The target is a PqqD family protein from Herbiconiux.

Target sequence: MTSYRIGPDVAWHRSDDDVAERIAVLDLAEIGAVPFVLEGSAAAIWIAVDEHGSDGADGVLTAVAERFGLEAAEVRDDVRAFLAELVERRLIESSAGPL

Starting minibinder: MSMIKLPFREEELKLLQALKKKYRILKKNGDEERAKKLVKELLDVLIKQEEEDGPDDDLFFGLVKYVAEVLYKSSGDNPEFRKAIEKVKRRRRR

Modelled complex:
Amino acid sequence: MTSYRIGPDVAWHRSDDDVAERIAVLDLAEIGAVPFVLEGSAAAIWIAVDEHGSDGADGVLTAVAERFGLEAAEVRDDVRAFLAELVERRLIESSAGPL
Amino acid sequence: MSMIKLPFREEELKLLQALKKKYRILKKNGDEERAKKLVKELLDVLIKQEEEDGPDDDLFFGLVKYVAEVLYKSSGDNPEFRKAIEKVKRRRRR
């Protein structure tokens, strides 16, 4: 089982807007990184990583699906692709089982 | 899904890099959570600017400079930084 967590050197802040959630992110470990903003499903996935990442991709997937009133199968590929992108950019960390 | 990058000028990028260099020093000293807290305040200003009229480049530049100065001084609260944040919040909310 792969678990996820937001990188320890990543600063982020969630907007106060209850209608349209936005998350500003800055990777403090990467000298060339600039702040960026996540919206929509990207913001929902980020929040799901923060709240449910210890339960792995399935925990994140379930939380995202519930947020949008969808079945997990409907969003699985998109959620897993975005998690992989966040890992590749070193914005979140994955912890794989034994190799 | 989208990540929205914010445009920055060369001077702003240099100040952002200076902030990150100070962050590395604070992390070595076990003080990275204080630095992250100040960066979160900066990110709050960024989101609010993006919600209203887009970024105010001069004001954001000033805030990055103030955050870097606070981190470099290693002193406690900086009254000028607090004034700058409140000025930005007042402009964006009126």

The structures and binding effects described here, however plausible, were all computed rather than measured.

## Design 1

Predicted engagement of the target by the Y23->Q + L46->I variant waned sharply against the incumbent, meaning the best design so far, here the starting one. Binder Y23, in helix 1, had hydrogen-bonded to target D9 and rested against L28, while binder L46, in helix 2, lay on target P35. The variant had no reliable docked position. Losing the aromatic ring or reshaping the leucine could each have been responsible.

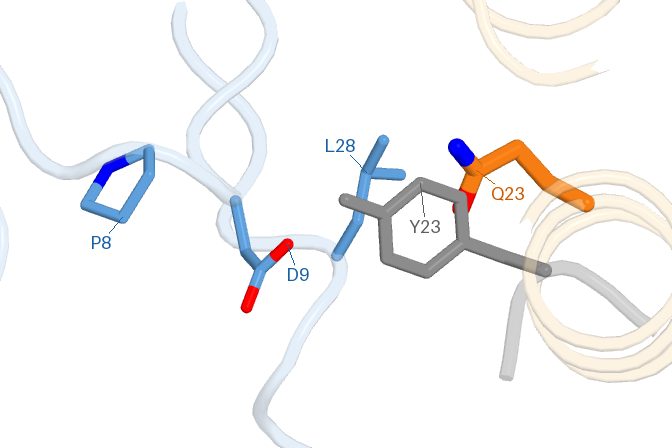
Y23->Q near target P8, D9 and L28, with the old side chain gray, the new one orange and target residues blue. Throughout, dashed lines are the polar contacts of just the one model drawn; some don't hold up in repeat predictions, and the text doesn't count them.

## Design 2

K36->E + D44->Q greatly weakened predicted binding, leaving no trustworthy pose. On binder helix 2, K36 had donated a hydrogen bond to the target's P8 backbone, and D44 had hydrogen-bonded to target H13. Glutamate cannot replace lysine as a donor and would bring negative charge near target D9, a plausible problem, though the two changes were not separated.

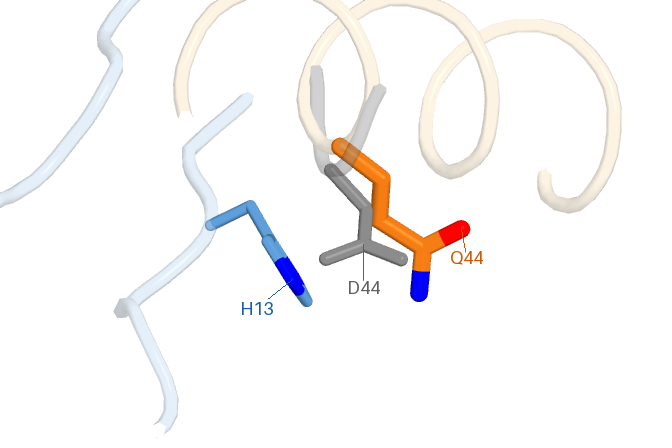
D44->Q beside target H13.

## Design 3

Against the incumbent, M1->N + V39->P was predicted to be far weaker, with no dependable placement. Binder M1 had lain against target S41, I45, D78 and F82, and binder V39 against target A11 and L28. Asparagine gave up a greasy side chain, while proline risked distorting helix 2 because it lacks a backbone NH.

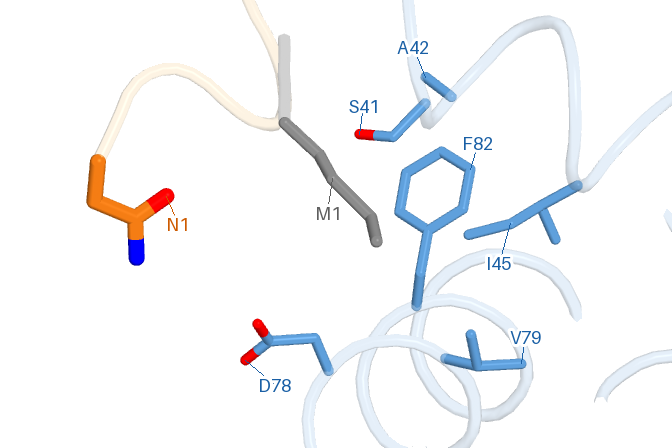
M1->N near target S41, I45, D78 and F82, with the variant laid onto the earlier pose.

## Design 4

The effect of K27->N + D44->L was a large drop in computed engagement. Binder K27, in helix 1, had formed a salt bridge with target D9, which neutral asparagine cannot do. Leucine likewise could not keep binder D44's hydrogen bond to target H13. No convincing complex emerged, and either polar loss might explain it.

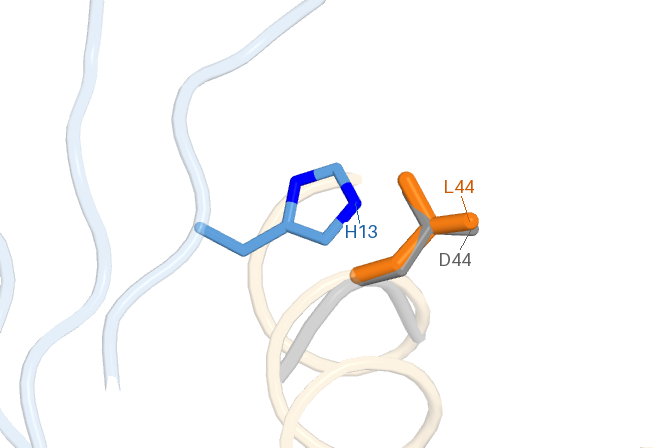
D44->L beside target H13.

## Design 5

Q17->N + Y23->H appeared to impair modelled binding severely, and the docking became uncertain. Both changes shortened side chains on binder helix 1, where Q17 had touched target I31 and Y23 had bridged target D9 and L28. Histidine is aromatic but lacks tyrosine's reach. Together with design 1, this suggested that Y23 mattered, although it was never changed alone.

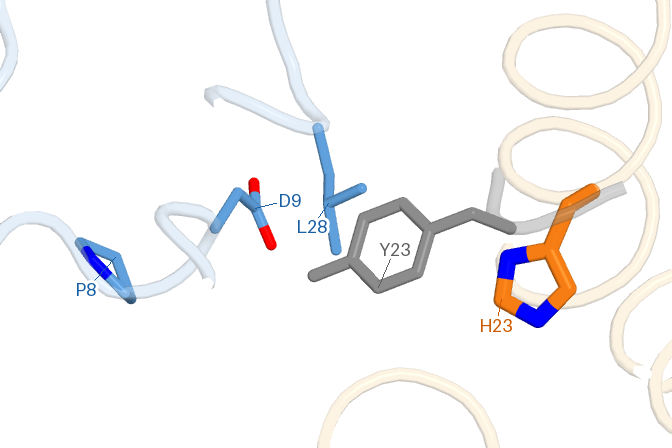
Y23->H near target P8, D9 and L28.

## Design 6

Predicted engagement by the K20->A + V64->L variant intensified, and it became the incumbent. Binder K20, in helix 1, had touched target L28, E30 and I31 and hydrogen-bonded to the backbone of E30, I31 and A33. Alanine kept only the I31 contact, yet binder I4, L16 and L19 gained packing against target V37, P35 and L28, respectively.

Removing a long, charged side chain may have let these nonpolar surfaces settle together. Binder position 64, in helix 3, had no lasting target contact with either residue, but leucine could have helped through the fold, so the credit stayed shared.

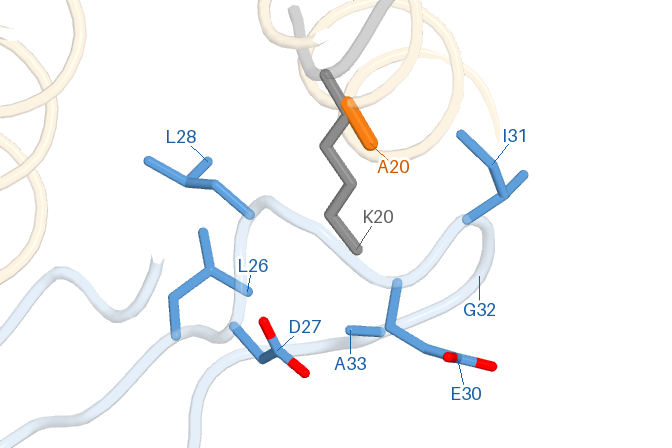
K20->A beside target L28, E30, I31 and A33.

## Design 7

R24->I + E50->Y weakened predicted binding drastically, and no credible pose remained. Binder R24, in helix 1, had leaned on target I31. Binder E50, in helix 2, had made a salt bridge and a backbone hydrogen bond with target R22, despite sitting near the like-charged E39. A bulky, neutral tyrosine would forfeit that charge pairing, though the isoleucine may also have contributed.

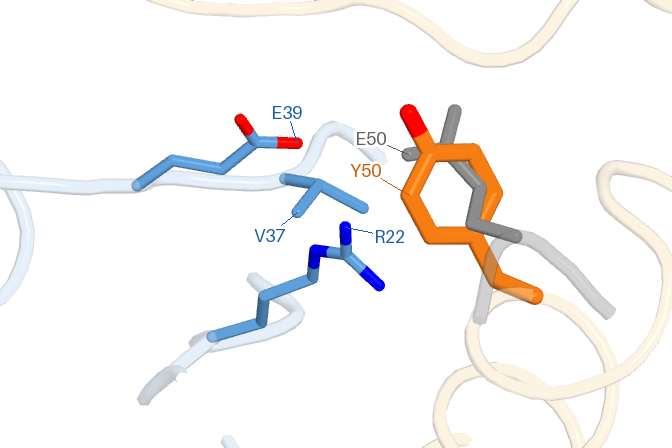
E50->Y near target R22, V37 and E39.

## Design 8

M1->N + D44->E came out stronger than the incumbent in the predictions and replaced it, carrying K20->A + V64->L forward. Binder N1 no longer held the target patch around I45 and F82 that methionine had covered. Binder E44 still lay against target H13, but without aspartate's hydrogen bond.

These contacts did not explain the gain. They did show that M1 was dispensable here, pointing to proline as the likelier problem in design 3, albeit on a different background.

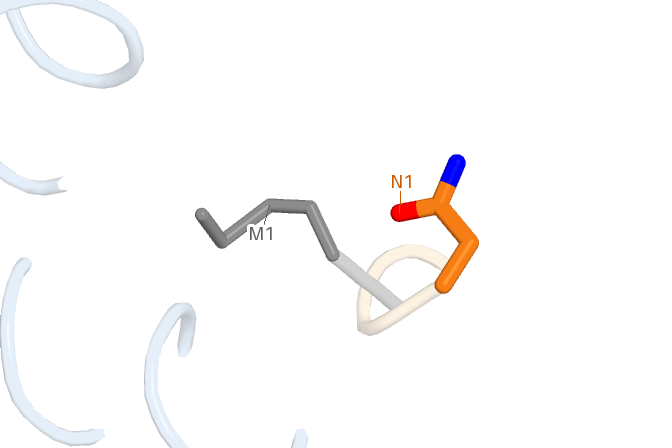
M1->N with the old binder laid onto the new pose and no target residue close enough to draw.

## Design 9

With I4->L + L16->M, computed engagement fell below the incumbent's. Binder L4, in the N-terminal loop, kept the backbone hydrogen bond to target V37 and the packing on V37 and E39. Binder M16, in helix 1, still met target V34 and P35. Unchanged partners left the decline unexplained, though isoleucine's preference for extended backbones or methionine's flexibility might have mattered.

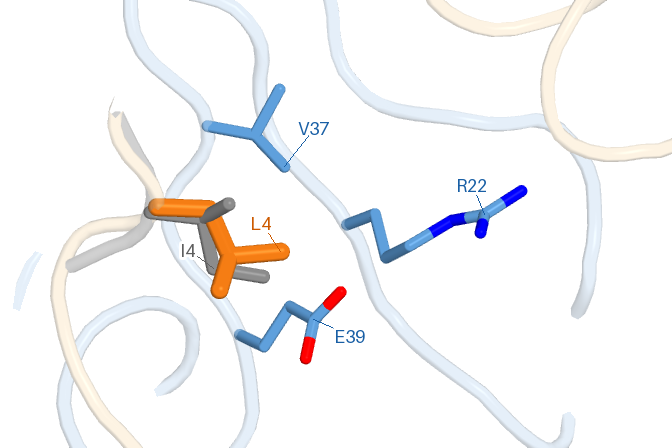
I4->L near target R22, V37 and E39.

## Design 10

S2->R + I47->L appeared to have little effect on predicted binding, so the incumbent stayed. Binder S2 had made a backbone hydrogen bond with target E39, whereas arginine only grazed that region. On helix 2, binder L47 kept isoleucine's contacts with target H13, S15, R22, I23 and A24 and added V37. Either both changes were tolerated or their effects offset each other.

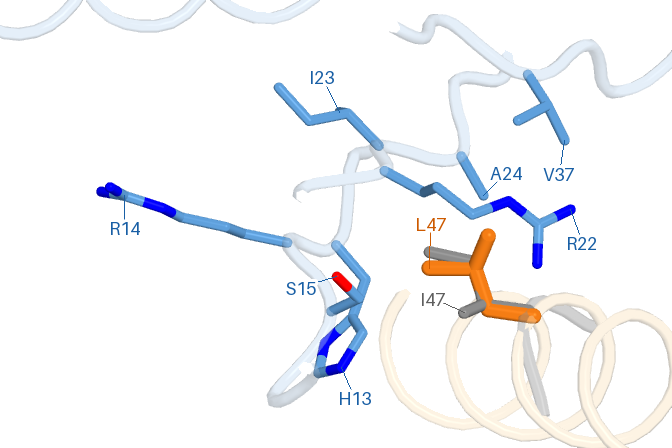
I47->L among target H13, S15, R22, I23, A24 and V37.

## Design 11

Modelled engagement by the S2->R + R24->Q variant persisted essentially unchanged. Binder R2 traded the backbone bond with target E39 for a salt bridge with D78. Binder Q24 stayed against target I31 and added a hydrogen bond to the A29 backbone, while binder M3 reached target L86. The new polar contacts brought no net benefit, perhaps because water competed for them, and neither change was kept.

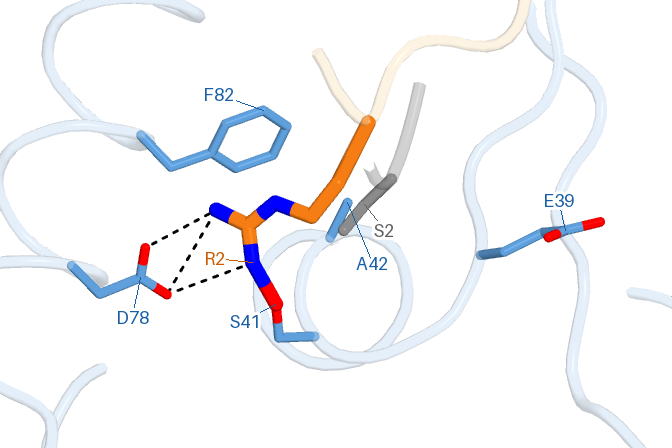
S2->R near target E39, S41, A42, D78 and F82.

## Design 12

K27->R + L43->M weakened predicted binding substantially. Binder R27 preserved the salt bridge with target D9, but M43 lost the seat that leucine, on helix 2, had occupied among target A11, W12, A24, V25, L26 and P35. The binder shifted, gaining some helix 1 contacts while its N-terminal loop lost others with target E39, V37 and V34. Position 43 was the likelier cause, with flexible methionine perhaps fitting less well than branched leucine.

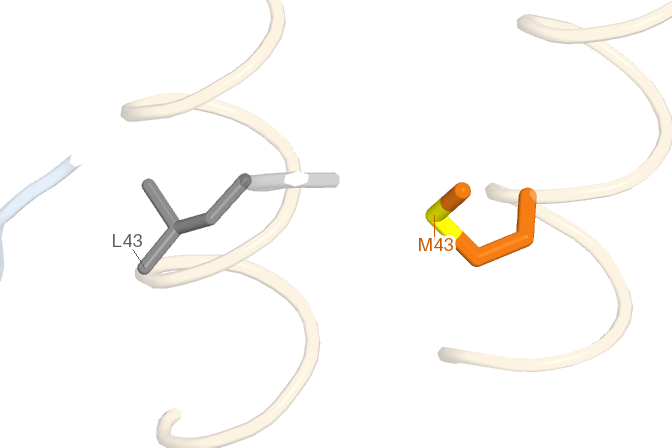
L43->M with the old binder laid onto the new pose and no target residue near enough to draw.

## Design 13

Compared with the incumbent, L19->M + L43->S was far weaker in the modelling. Binder M19, in helix 1, lost leucine's contact with target L28, and small, polar S43 made no sustained target contact. The pose moved and shed the same N-terminal contacts as in design 12. Similar damage from two unlike replacements suggested that both shape and hydrophobicity mattered at position 43, though each had a companion change.

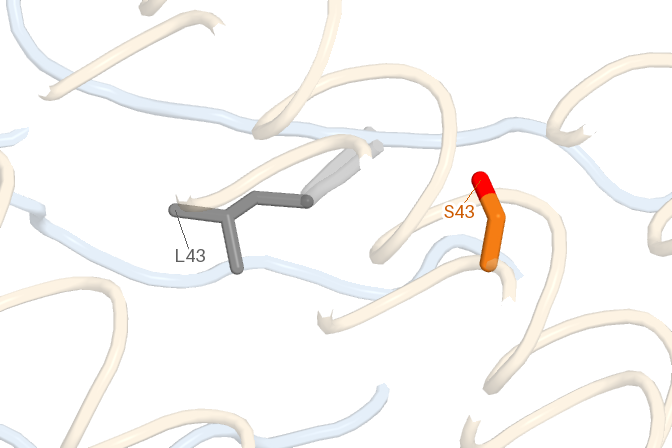
L43->S with the old binder laid onto the new pose and no target residue within drawing range.

## Design 14

The predicted effect of F8->L + E51->K was reduced engagement. On binder helix 2, K51 turned an unfavorable proximity to target D17 into a salt bridge, and L8, in the N-terminal loop, still touched target V34 and P35. However, binder I4 lost its packing on target V37 and E39, and binder L16 left V34. New contacts from binder K5 and Y23 evidently did not compensate. The smaller side chain at position 8 may have loosened the loop.

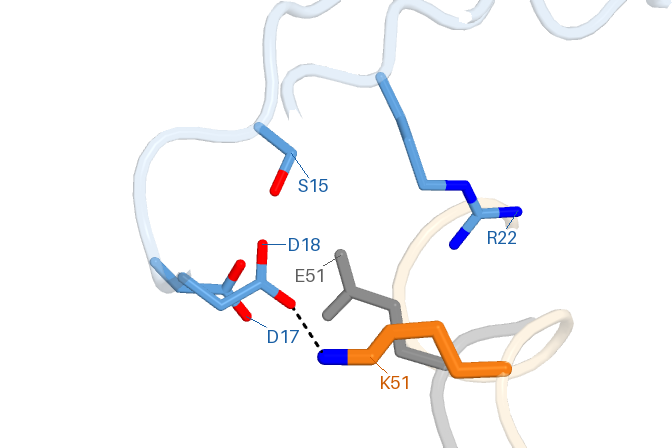
E51->K near target S15, D17, D18 and R22.

## Design 15

M3->L + I4->F appeared to impair computed binding heavily. Binder M3 had lain against target F36, L38, F82 and R89, but L3 retained only F82. Binder F4 moved onto that patch, and K5 took over the backbone hydrogen bond with target V37. The loop thus seemed to slip by one residue, possibly because the aromatic ring favored methionine's site. The pose shifted, costing binder S2 its bond to target E39 and binder F8 and L16 their contact with V34.

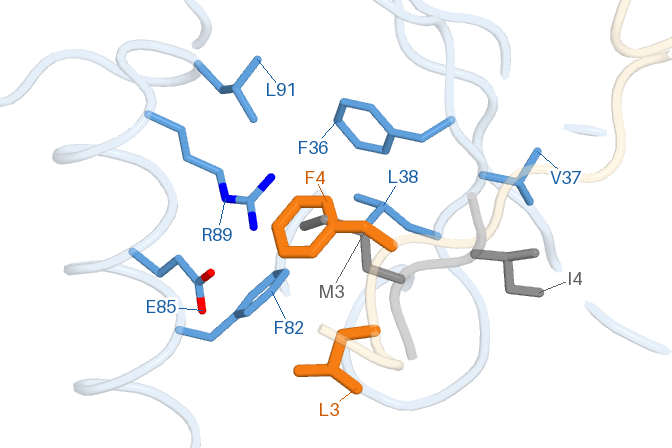
M3->L + I4->F near target F36, V37, L38, F82, E85 and R89.

## Design 16

Predicted engagement by the S2->R + E32->K variant stayed about level, and the incumbent remained. Binder R2 again only brushed the target around E39. Binder position 32, in helix 2, had made no regular target contact, but lysine formed a salt bridge with target D9 and a hydrogen bond to the P8 backbone. Binder K27 and K36 already served those partners, so another lysine may have been redundant.

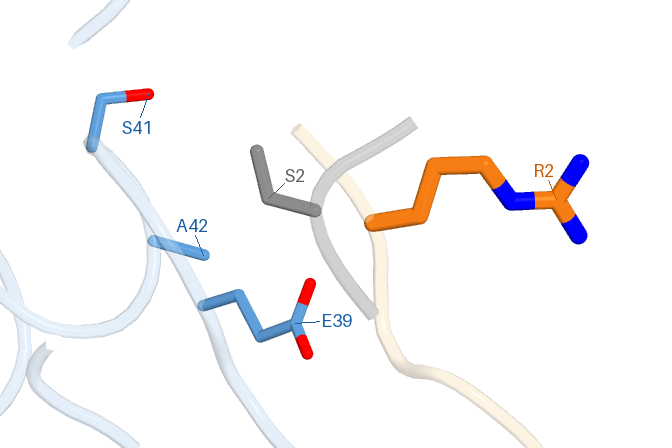
S2->R near target E39, S41 and A42.

## What this target wants

The best overall was design 8, carrying M1->N + K20->A + D44->E + V64->L. It was predicted to bind far better than the start, with a confidently modelled interface.

Final sequence: NSMIKLPFREEELKLLQALAKKYRILKKNGDEERAKKLVKELLEVLIKQEEEDGPDDDLFFGLLKYVAEVLYKSSGDNPEFRKAIEKVKRRRRR

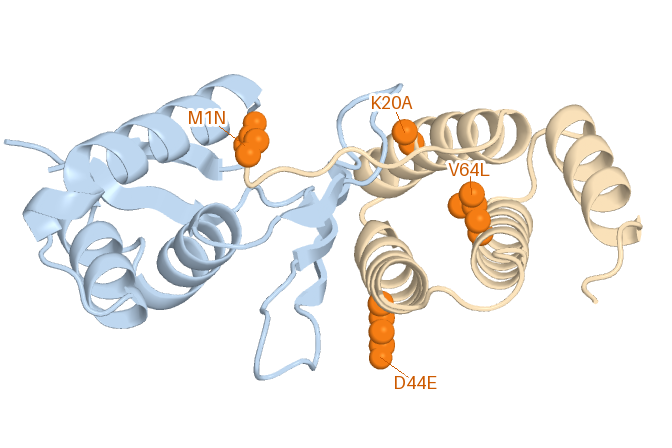
The whole final complex, with the target pale blue, the binder pale orange and side chains that differ from the start as orange spheres.

The predictions favor a nonpolar center, with binder L43 on the target strands around A11 and A24, flanked by V39, L46 and isoleucine or leucine at 47. They also favor an N-terminal loop held in register, with binder M3 against target F36, L38 and F82, I4 pairing with V37, and F8 joining L16 over V34 and P35. Binder L19 and a small residue at 20 suit the target's L28 and I31.

At the edges, the favored pattern is binder Y23 and K27 at target D9, K36 at the P8 backbone, and acidic residues at binder 44 and 50 facing target H13 and R22. Binder position 2 tolerates arginine, and position 1 need not be hydrophobic.

The predictions argue against replacing L43 or Y23, putting proline in helix 2, or placing a bulky aromatic at position 4, and extra salt bridges brought no net gain. Because every change came paired, these single-position preferences remain inferences.